Engineer: How does a small helical binder cover exposed hydrophobic side chains while accommodating the charged groups around them? That is the problem at this site on the ribonuclease P protein component from unclassified Actinomycetota.

The target sequence is: MKARDMMQTIKASADIDSLFSKGQRGTSRRVLVLGLPTPEARDCGTGRVLFVAGKKLGNAVLRNRCKRVLRAACSRLGGPWPGFDVALVSRAGLADAPSSDVDRDVLEALRKAEILQ

The starting minibinder is: DEKEIAELFKQKTPEGFKKAAKKAVKEKGLSPSSIFAMLILHNIFENKLPEDFQKAFIDFLKEEGSSKKFVELAEEIID

This is the structural model for those sequences.
Amino acid sequence: MKARDMMQTIKASADIDSLFSKGQRGTSRRVLVLGLPTPEARDCGTGRVLFVAGKKLGNAVLRNRCKRVLRAACSRLGGPWPGFDVALVSRAGLADAPSSDVDRDVLEALRKAEILQ
Amino acid sequence: DEKEIAELFKQKTPEGFKKAAKKAVKEKGLSPSSIFAMLILHNIFENKLPEDFQKAFIDFLKEEGSSKKFVELAEEIID
């Protein structure tokens, strides 16, 4: 199986457009979350994710590390989350944070985006 | 989708890049947010888009009337 795009990721530009245009936002120190209810229920995965690390964070190595950190936190926190399309966006400092801080920041942002209660 | 992205990547200047994006809105009926979504889908912000092209894209969003909140979101992701 190839790469990040193949693992329960959002594949259509229209769905990404909806998420960024209409998604509920939640922000923490190192993570921005956008969340939107999935239009229809799905059997497998029941949720989808997108991992984003912008150029401002640093070079390609650092950005790939940020995406790996987000992916690991997503897995630890039970993502992809049923019924939702979710973008996890790295902010400054994520690559250097301990996993416990990463998980706290992601969870805080998810709660603010109303993905988790 | 791929034709519009290919046209954007043919541009060698930030001014040309912005003009191509505006042409897609005007002639193809694409919204500025859909162009942003296509760039994300194709991992453009991960593939070292030059800083002046990034600024040209933000200017494009503003000039096409994107909401302040959407422009701020795009800046957070790009910048």

Analyst: All structures and binding effects here are computed, not measured. Initially, binder Phe36, Ile40, Phe70, Leu73 and Ile77 gather around target Phe20. Each design is compared with the parent sequence, the best binder so far.

Engineer: What comes of changing serine 33 to valine and alanine 37 to arginine, in the binder's third helix?

Analyst: The pair is predicted to impair binding. In the parent sequence, Ser33 hydrogen-bonds to target Asp17, and Ala37 rests against target Ile16 and Asp17. Valine cannot keep that side-chain bond, but the design has no reliable placement, so the cause is uncertain.

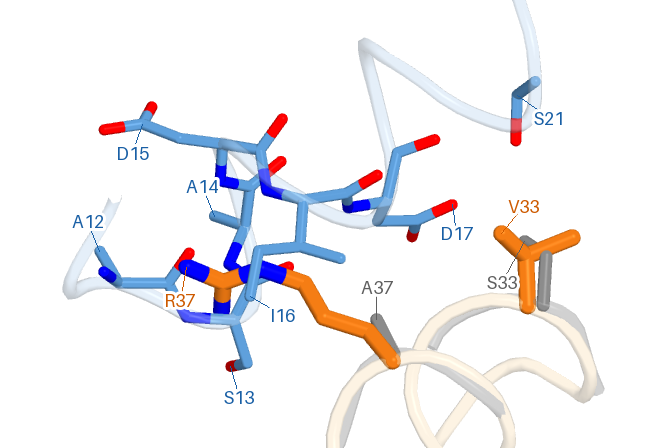
Serine 33 to valine and alanine 37 to arginine are overlaid on the parent pose near target Ile16 and Asp17, with old side chains gray, new ones orange and target residues blue. The close-ups each come from a single predicted structure, whose polar contacts are dashed; the discussion ignores those that don't recur across predictions.

Engineer: And leucine 41 to tryptophan in that helix, with glutamate 46 to isoleucine in the following loop?

Analyst: Predicted affinity decreases sharply. Binder Leu41 meets target Lys11, Ser13 and Ile16, while binder Glu46 has a salt bridge to target Lys67 and a backbone hydrogen bond with target Arg63. Added bulk or lost charge could matter, though the new contacts are unresolved.

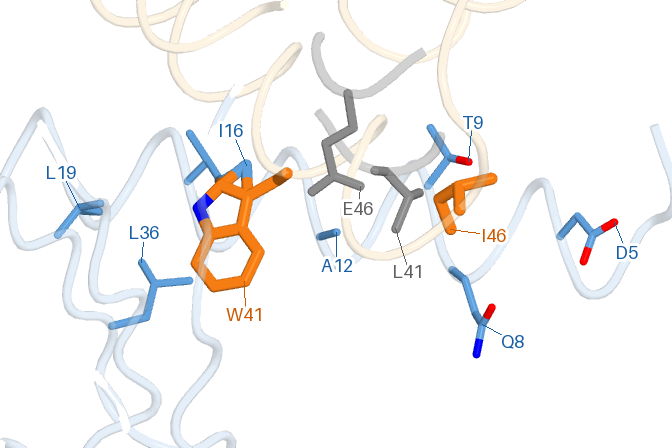
Leucine 41 to tryptophan and glutamate 46 to isoleucine appear with target Ala12, Ile16 and Leu19.

Engineer: What about leucine 73 to tyrosine and glutamate 76 to lysine, in the fifth helix?

Analyst: This design is predicted to bind far worse, with no dependable pose. Binder Leu73 lies against target Phe20, Arg25 and Leu34, and binder Glu76 pairs with target Arg91. Tyrosine may crowd the patch, and lysine may repel the arginine.

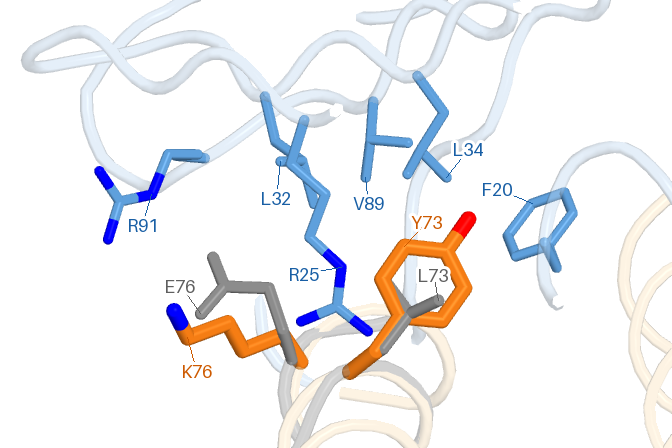
Leucine 73 to tyrosine and glutamate 76 to lysine are overlaid near target Phe20 and Arg91.

Engineer: And alanine 37 to arginine alone?

Analyst: It underperforms badly in silico, and its placement is uncertain. In this sequence, a long side chain may not settle where alanine meets target Ile16 and Asp17.

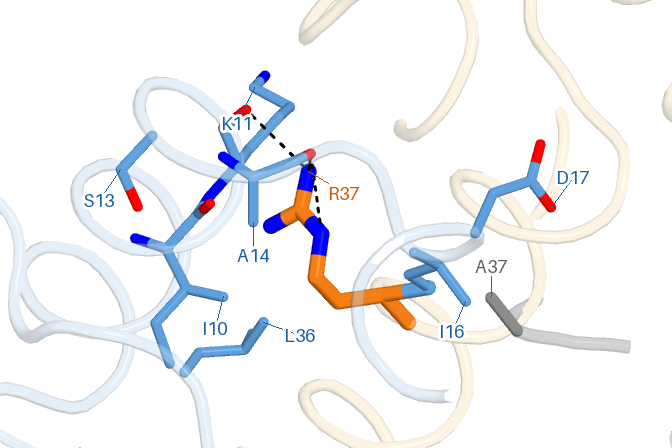
Alanine 37 to arginine appears with target Ser13, Ile16 and Asp17.

Engineer: How about serine 33 to tyrosine with leucine 73 to methionine?

Analyst: That design is less likely to bind, by the model. It could disturb serine's bond to target Asp17 or leucine's fit against target Phe20, but no trustworthy pose distinguishes these.

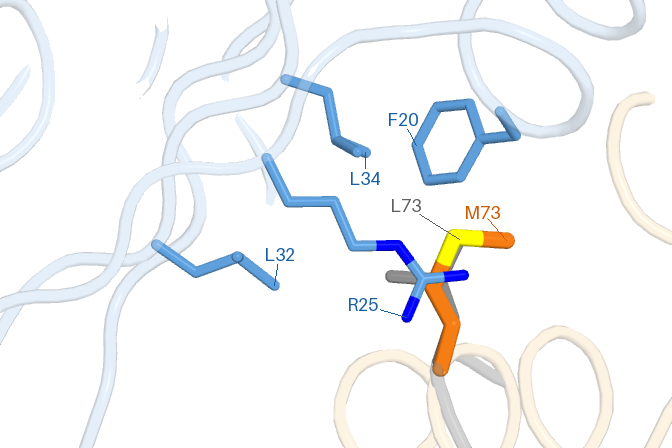
Leucine 73 to methionine is overlaid near target Phe20, Arg25 and Leu34.

Engineer: Alanine 37 to serine, together with glutamate 46 to serine?

Analyst: Predicted affinity decreases, and the geometry is unclear. A hydroxyl beside target Ile16 may be unwelcome, or losing the salt bridge to target Lys67 may hurt.

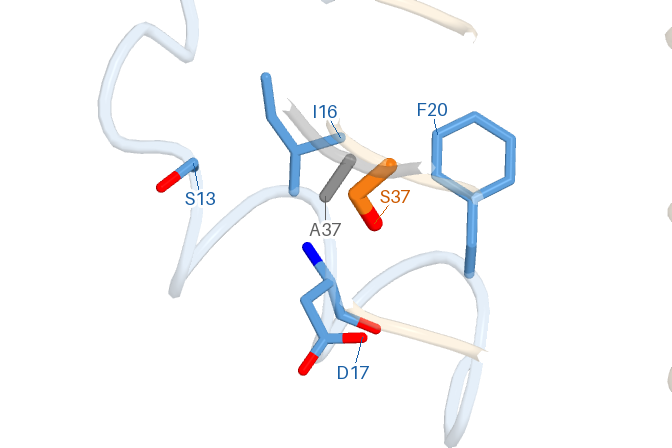
Alanine 37 to serine appears with target Ile16 and Asp17.

Engineer: What does glutamate 46 to asparagine do by itself?

Analyst: It is predicted to impair binding. The shorter, neutral amide cannot form the salt bridge to target Lys67, a plausible cause, although the new pose is unreliable.

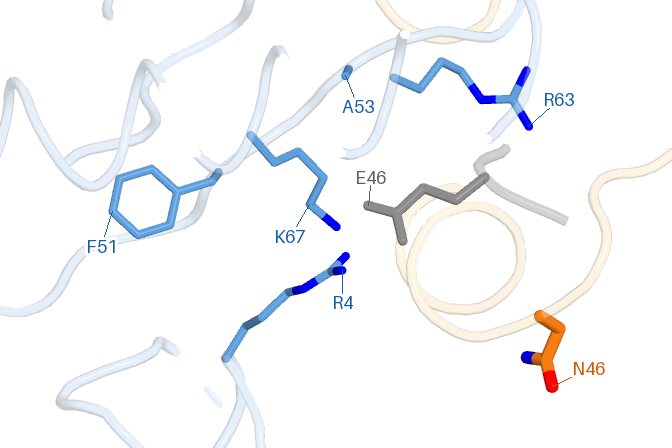
Glutamate 46 to asparagine is overlaid near target Arg63 and Lys67.

Engineer: And glutamate 76 to aspartate with isoleucine 77 to arginine, in the fifth helix?

Analyst: The model makes this design much less likely to bind and cannot place it confidently. Aspartate may fall short of target Arg91, while arginine brings charge where isoleucine meets target Phe20.

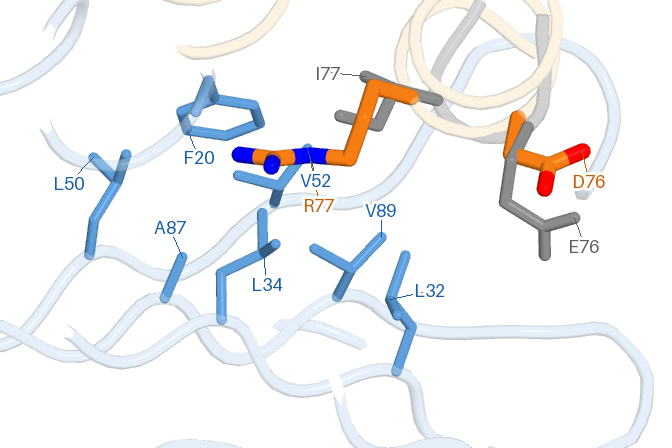
Glutamate 76 to aspartate and isoleucine 77 to arginine are overlaid near target Phe20, Leu32 and Val89.

Engineer: What about lysine 48 to proline in the loop, with aspartate 79 to methionine at the tail?

Analyst: Together they are predicted to improve binding, and both enter the parent sequence. Binder Lys48 has no stable partner, whereas proline nestles against target Lys55 and Arg63, perhaps stiffening the loop. Either tail residue only grazes target Lys56. Binder Ser34 gains a backbone hydrogen bond with target Asp17. Neither substitution earns sole credit.

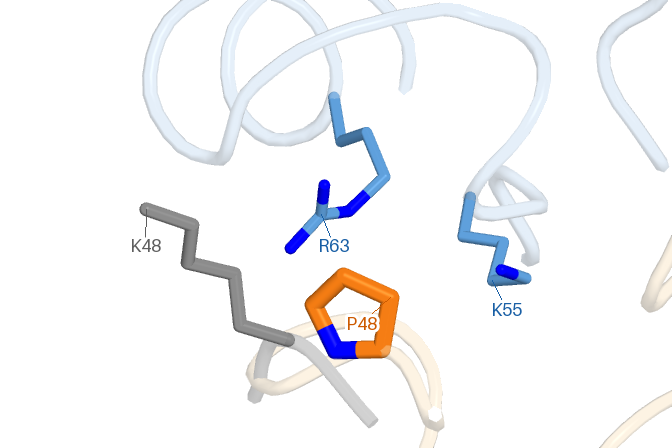
Lysine 48 to proline appears with target Lys55 and Arg63.

Engineer: How does alanine 37 to arginine fare on this parent sequence?

Analyst: It is predicted to bind far worse. Alanine's fit against target Ile16 and Asp17 gives way to no well-defined arrangement.

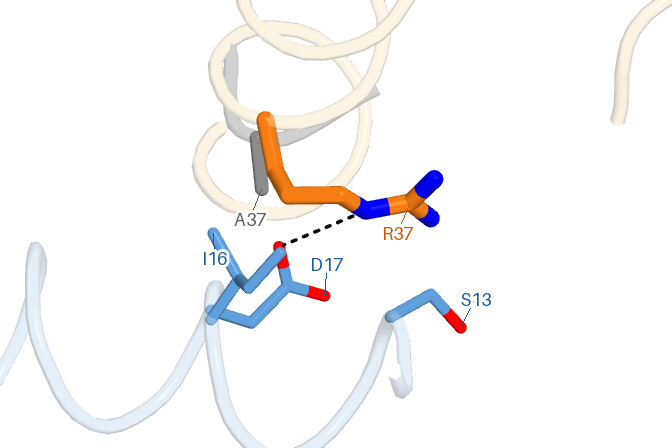
Alanine 37 to arginine is shown beside target Ser13, Ile16 and Asp17.

Engineer: And serine 33 to valine with alanine 37 to arginine here?

Analyst: Now the pair outperforms in silico and is carried forward. The pose shifts. Binder Val33 leans on target Asp17 in place of serine's hydrogen bond. Binder Arg37 forms a salt bridge with that aspartate, hydrogen-bonds to target Ser13 and lies along target Ile16 and Phe20.

Binder His42 and Phe45 gain contacts with target Lys55, and binder Ile77 with target Val89. Binder Ser34, Ile40 and Gln54 lose theirs with target Asp17, Ile16 and Lys55, respectively. Valine may free the aspartate for arginine, but the pair helps only with the loop and tail substitutions present.

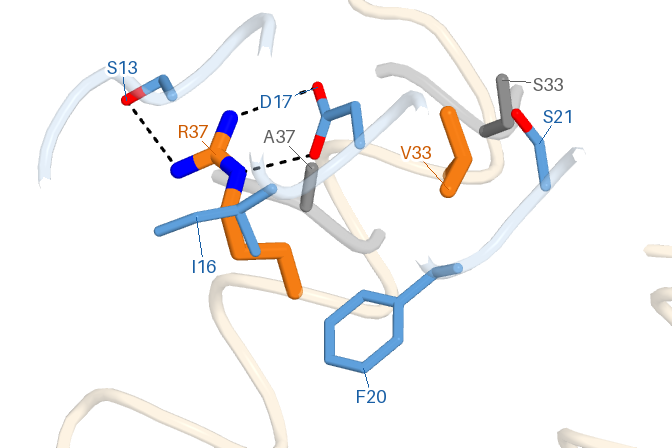
Serine 33 to valine and alanine 37 to arginine appear with target Ser13, Asp17 and Phe20.

Engineer: What about phenylalanine 45 to isoleucine, in the loop?

Analyst: Predicted affinity increases, so isoleucine stays. It keeps phenylalanine's contact with target Lys55 and backbone hydrogen bond with target Arg63, and adds a backbone bond with that lysine. The smaller side chain may let the loop sit closer.

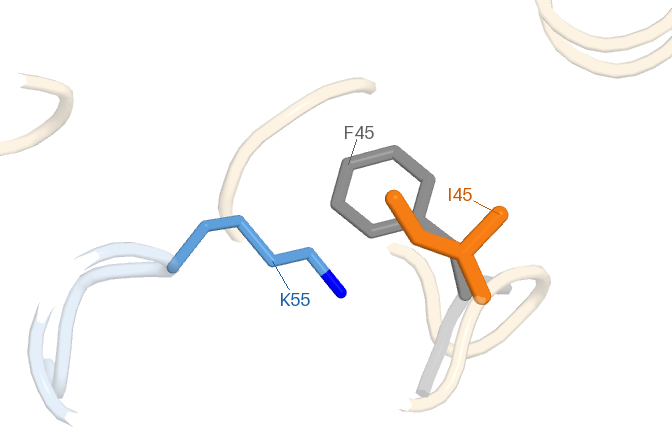
Phenylalanine 45 to isoleucine appears with target Lys55.

Engineer: Methionine 79 to glutamine, at the tail?

Analyst: That underperforms in silico. Both residues merely brush target Lys56, but binder Ile45 loses its backbone bond with target Lys55, suggesting an indirect effect.

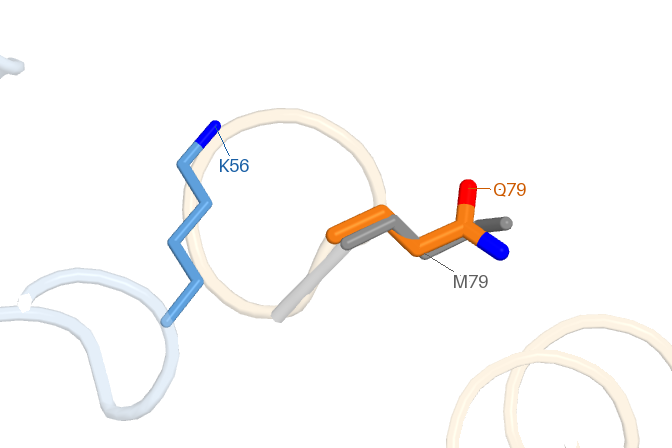
Methionine 79 to glutamine appears with target Lys56.

Engineer: And glutamate 2 to tyrosine with lysine 23 to arginine, in the first and second helices?

Analyst: Predicted binding is essentially unchanged, and the parent sequence stands. Neither position steadily engages the target, before or after.

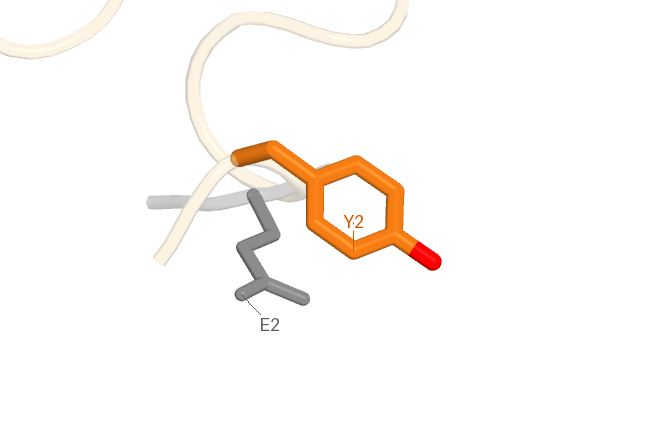
Glutamate 2 to tyrosine is shown with no target residue close enough to draw.

Engineer: How about phenylalanine 36 to methionine in the third helix, with glutamate 46 to glutamine?

Analyst: The design is predicted to bind worse. Methionine still meets target Phe20, though without an aromatic ring. Binder Glu46 by now shares a backbone hydrogen bond with target Ala60, whereas glutamine only skims that region. Binder Ile77 also loses target Val89. Either substitution could be responsible.

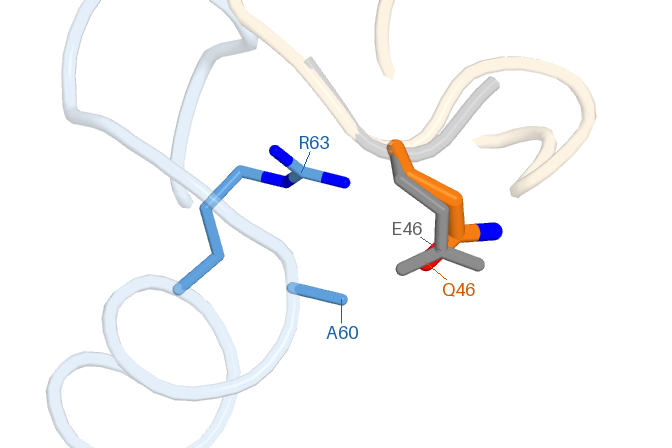
Glutamate 46 to glutamine appears with target Ala60 and Arg63.

Engineer: What about glutamate 2 to tyrosine with asparagine 47 to glutamate?

Analyst: These are predicted to improve binding, and both are kept. Binder Tyr2 has no steady partner, while loop position 47 trades a glancing contact with target Asn59 for one with target Lys55. Binder Leu41 reaches target Phe20, and binder Asn43 hydrogen-bonds to target Lys55. Binder His42 and Ile45 lose backbone bonds with target Lys55 and Arg63, respectively. Attraction between glutamate and lysine may help, but that substitution is not isolated.

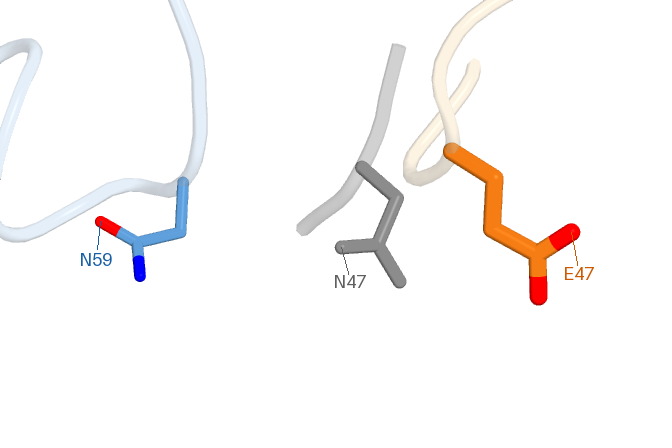
Asparagine 47 to glutamate appears with target Asn59.

Engineer: Which design is best overall?

Analyst: That one, which is predicted to bind far better than the start and has a confidently modelled interface.

Its sequence is: DYKEIAELFKQKTPEGFKKAAKKAVKEKGLSPVSIFRMLILHNIIEEPLPEDFQKAFIDFLKEEGSSKKFVELAEEIIM

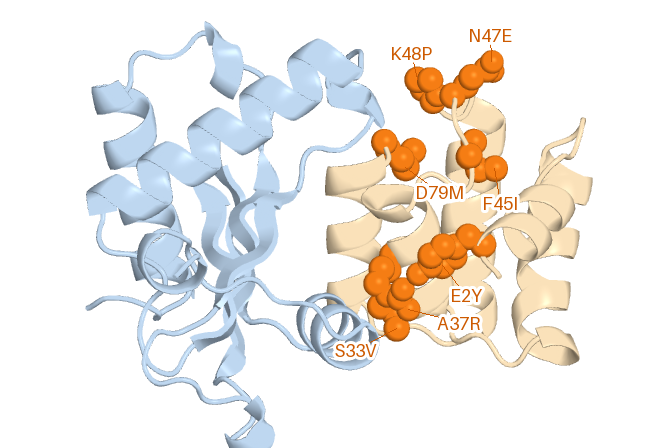
The final complex shows the target in pale blue and the binder in pale orange, with side chains that differ from the start as orange spheres.

Engineer: So what does this target want from a binder?

Analyst: The predictions favor hydrophobic cover for target Phe20 from binder Phe36, Ile40, Leu41, Phe70 and Leu73, with binder Ile77 against target Val89. Around this they favor complementary polar groups: binder Arg37 for target Asp17 and Ser13, binder Glu76 for target Arg91, and binder Asn43 for target Lys55.

Within the binder, Arg37 is favored only alongside Val33, in a sequence carrying Pro48 and Met79. Isoleucine suits position 45, and every design replacing Glu46 underperforms. The predictions also argue against larger aromatics at 41 or 73 and positive charge at 76 or 77, although those warnings rest on paired substitutions.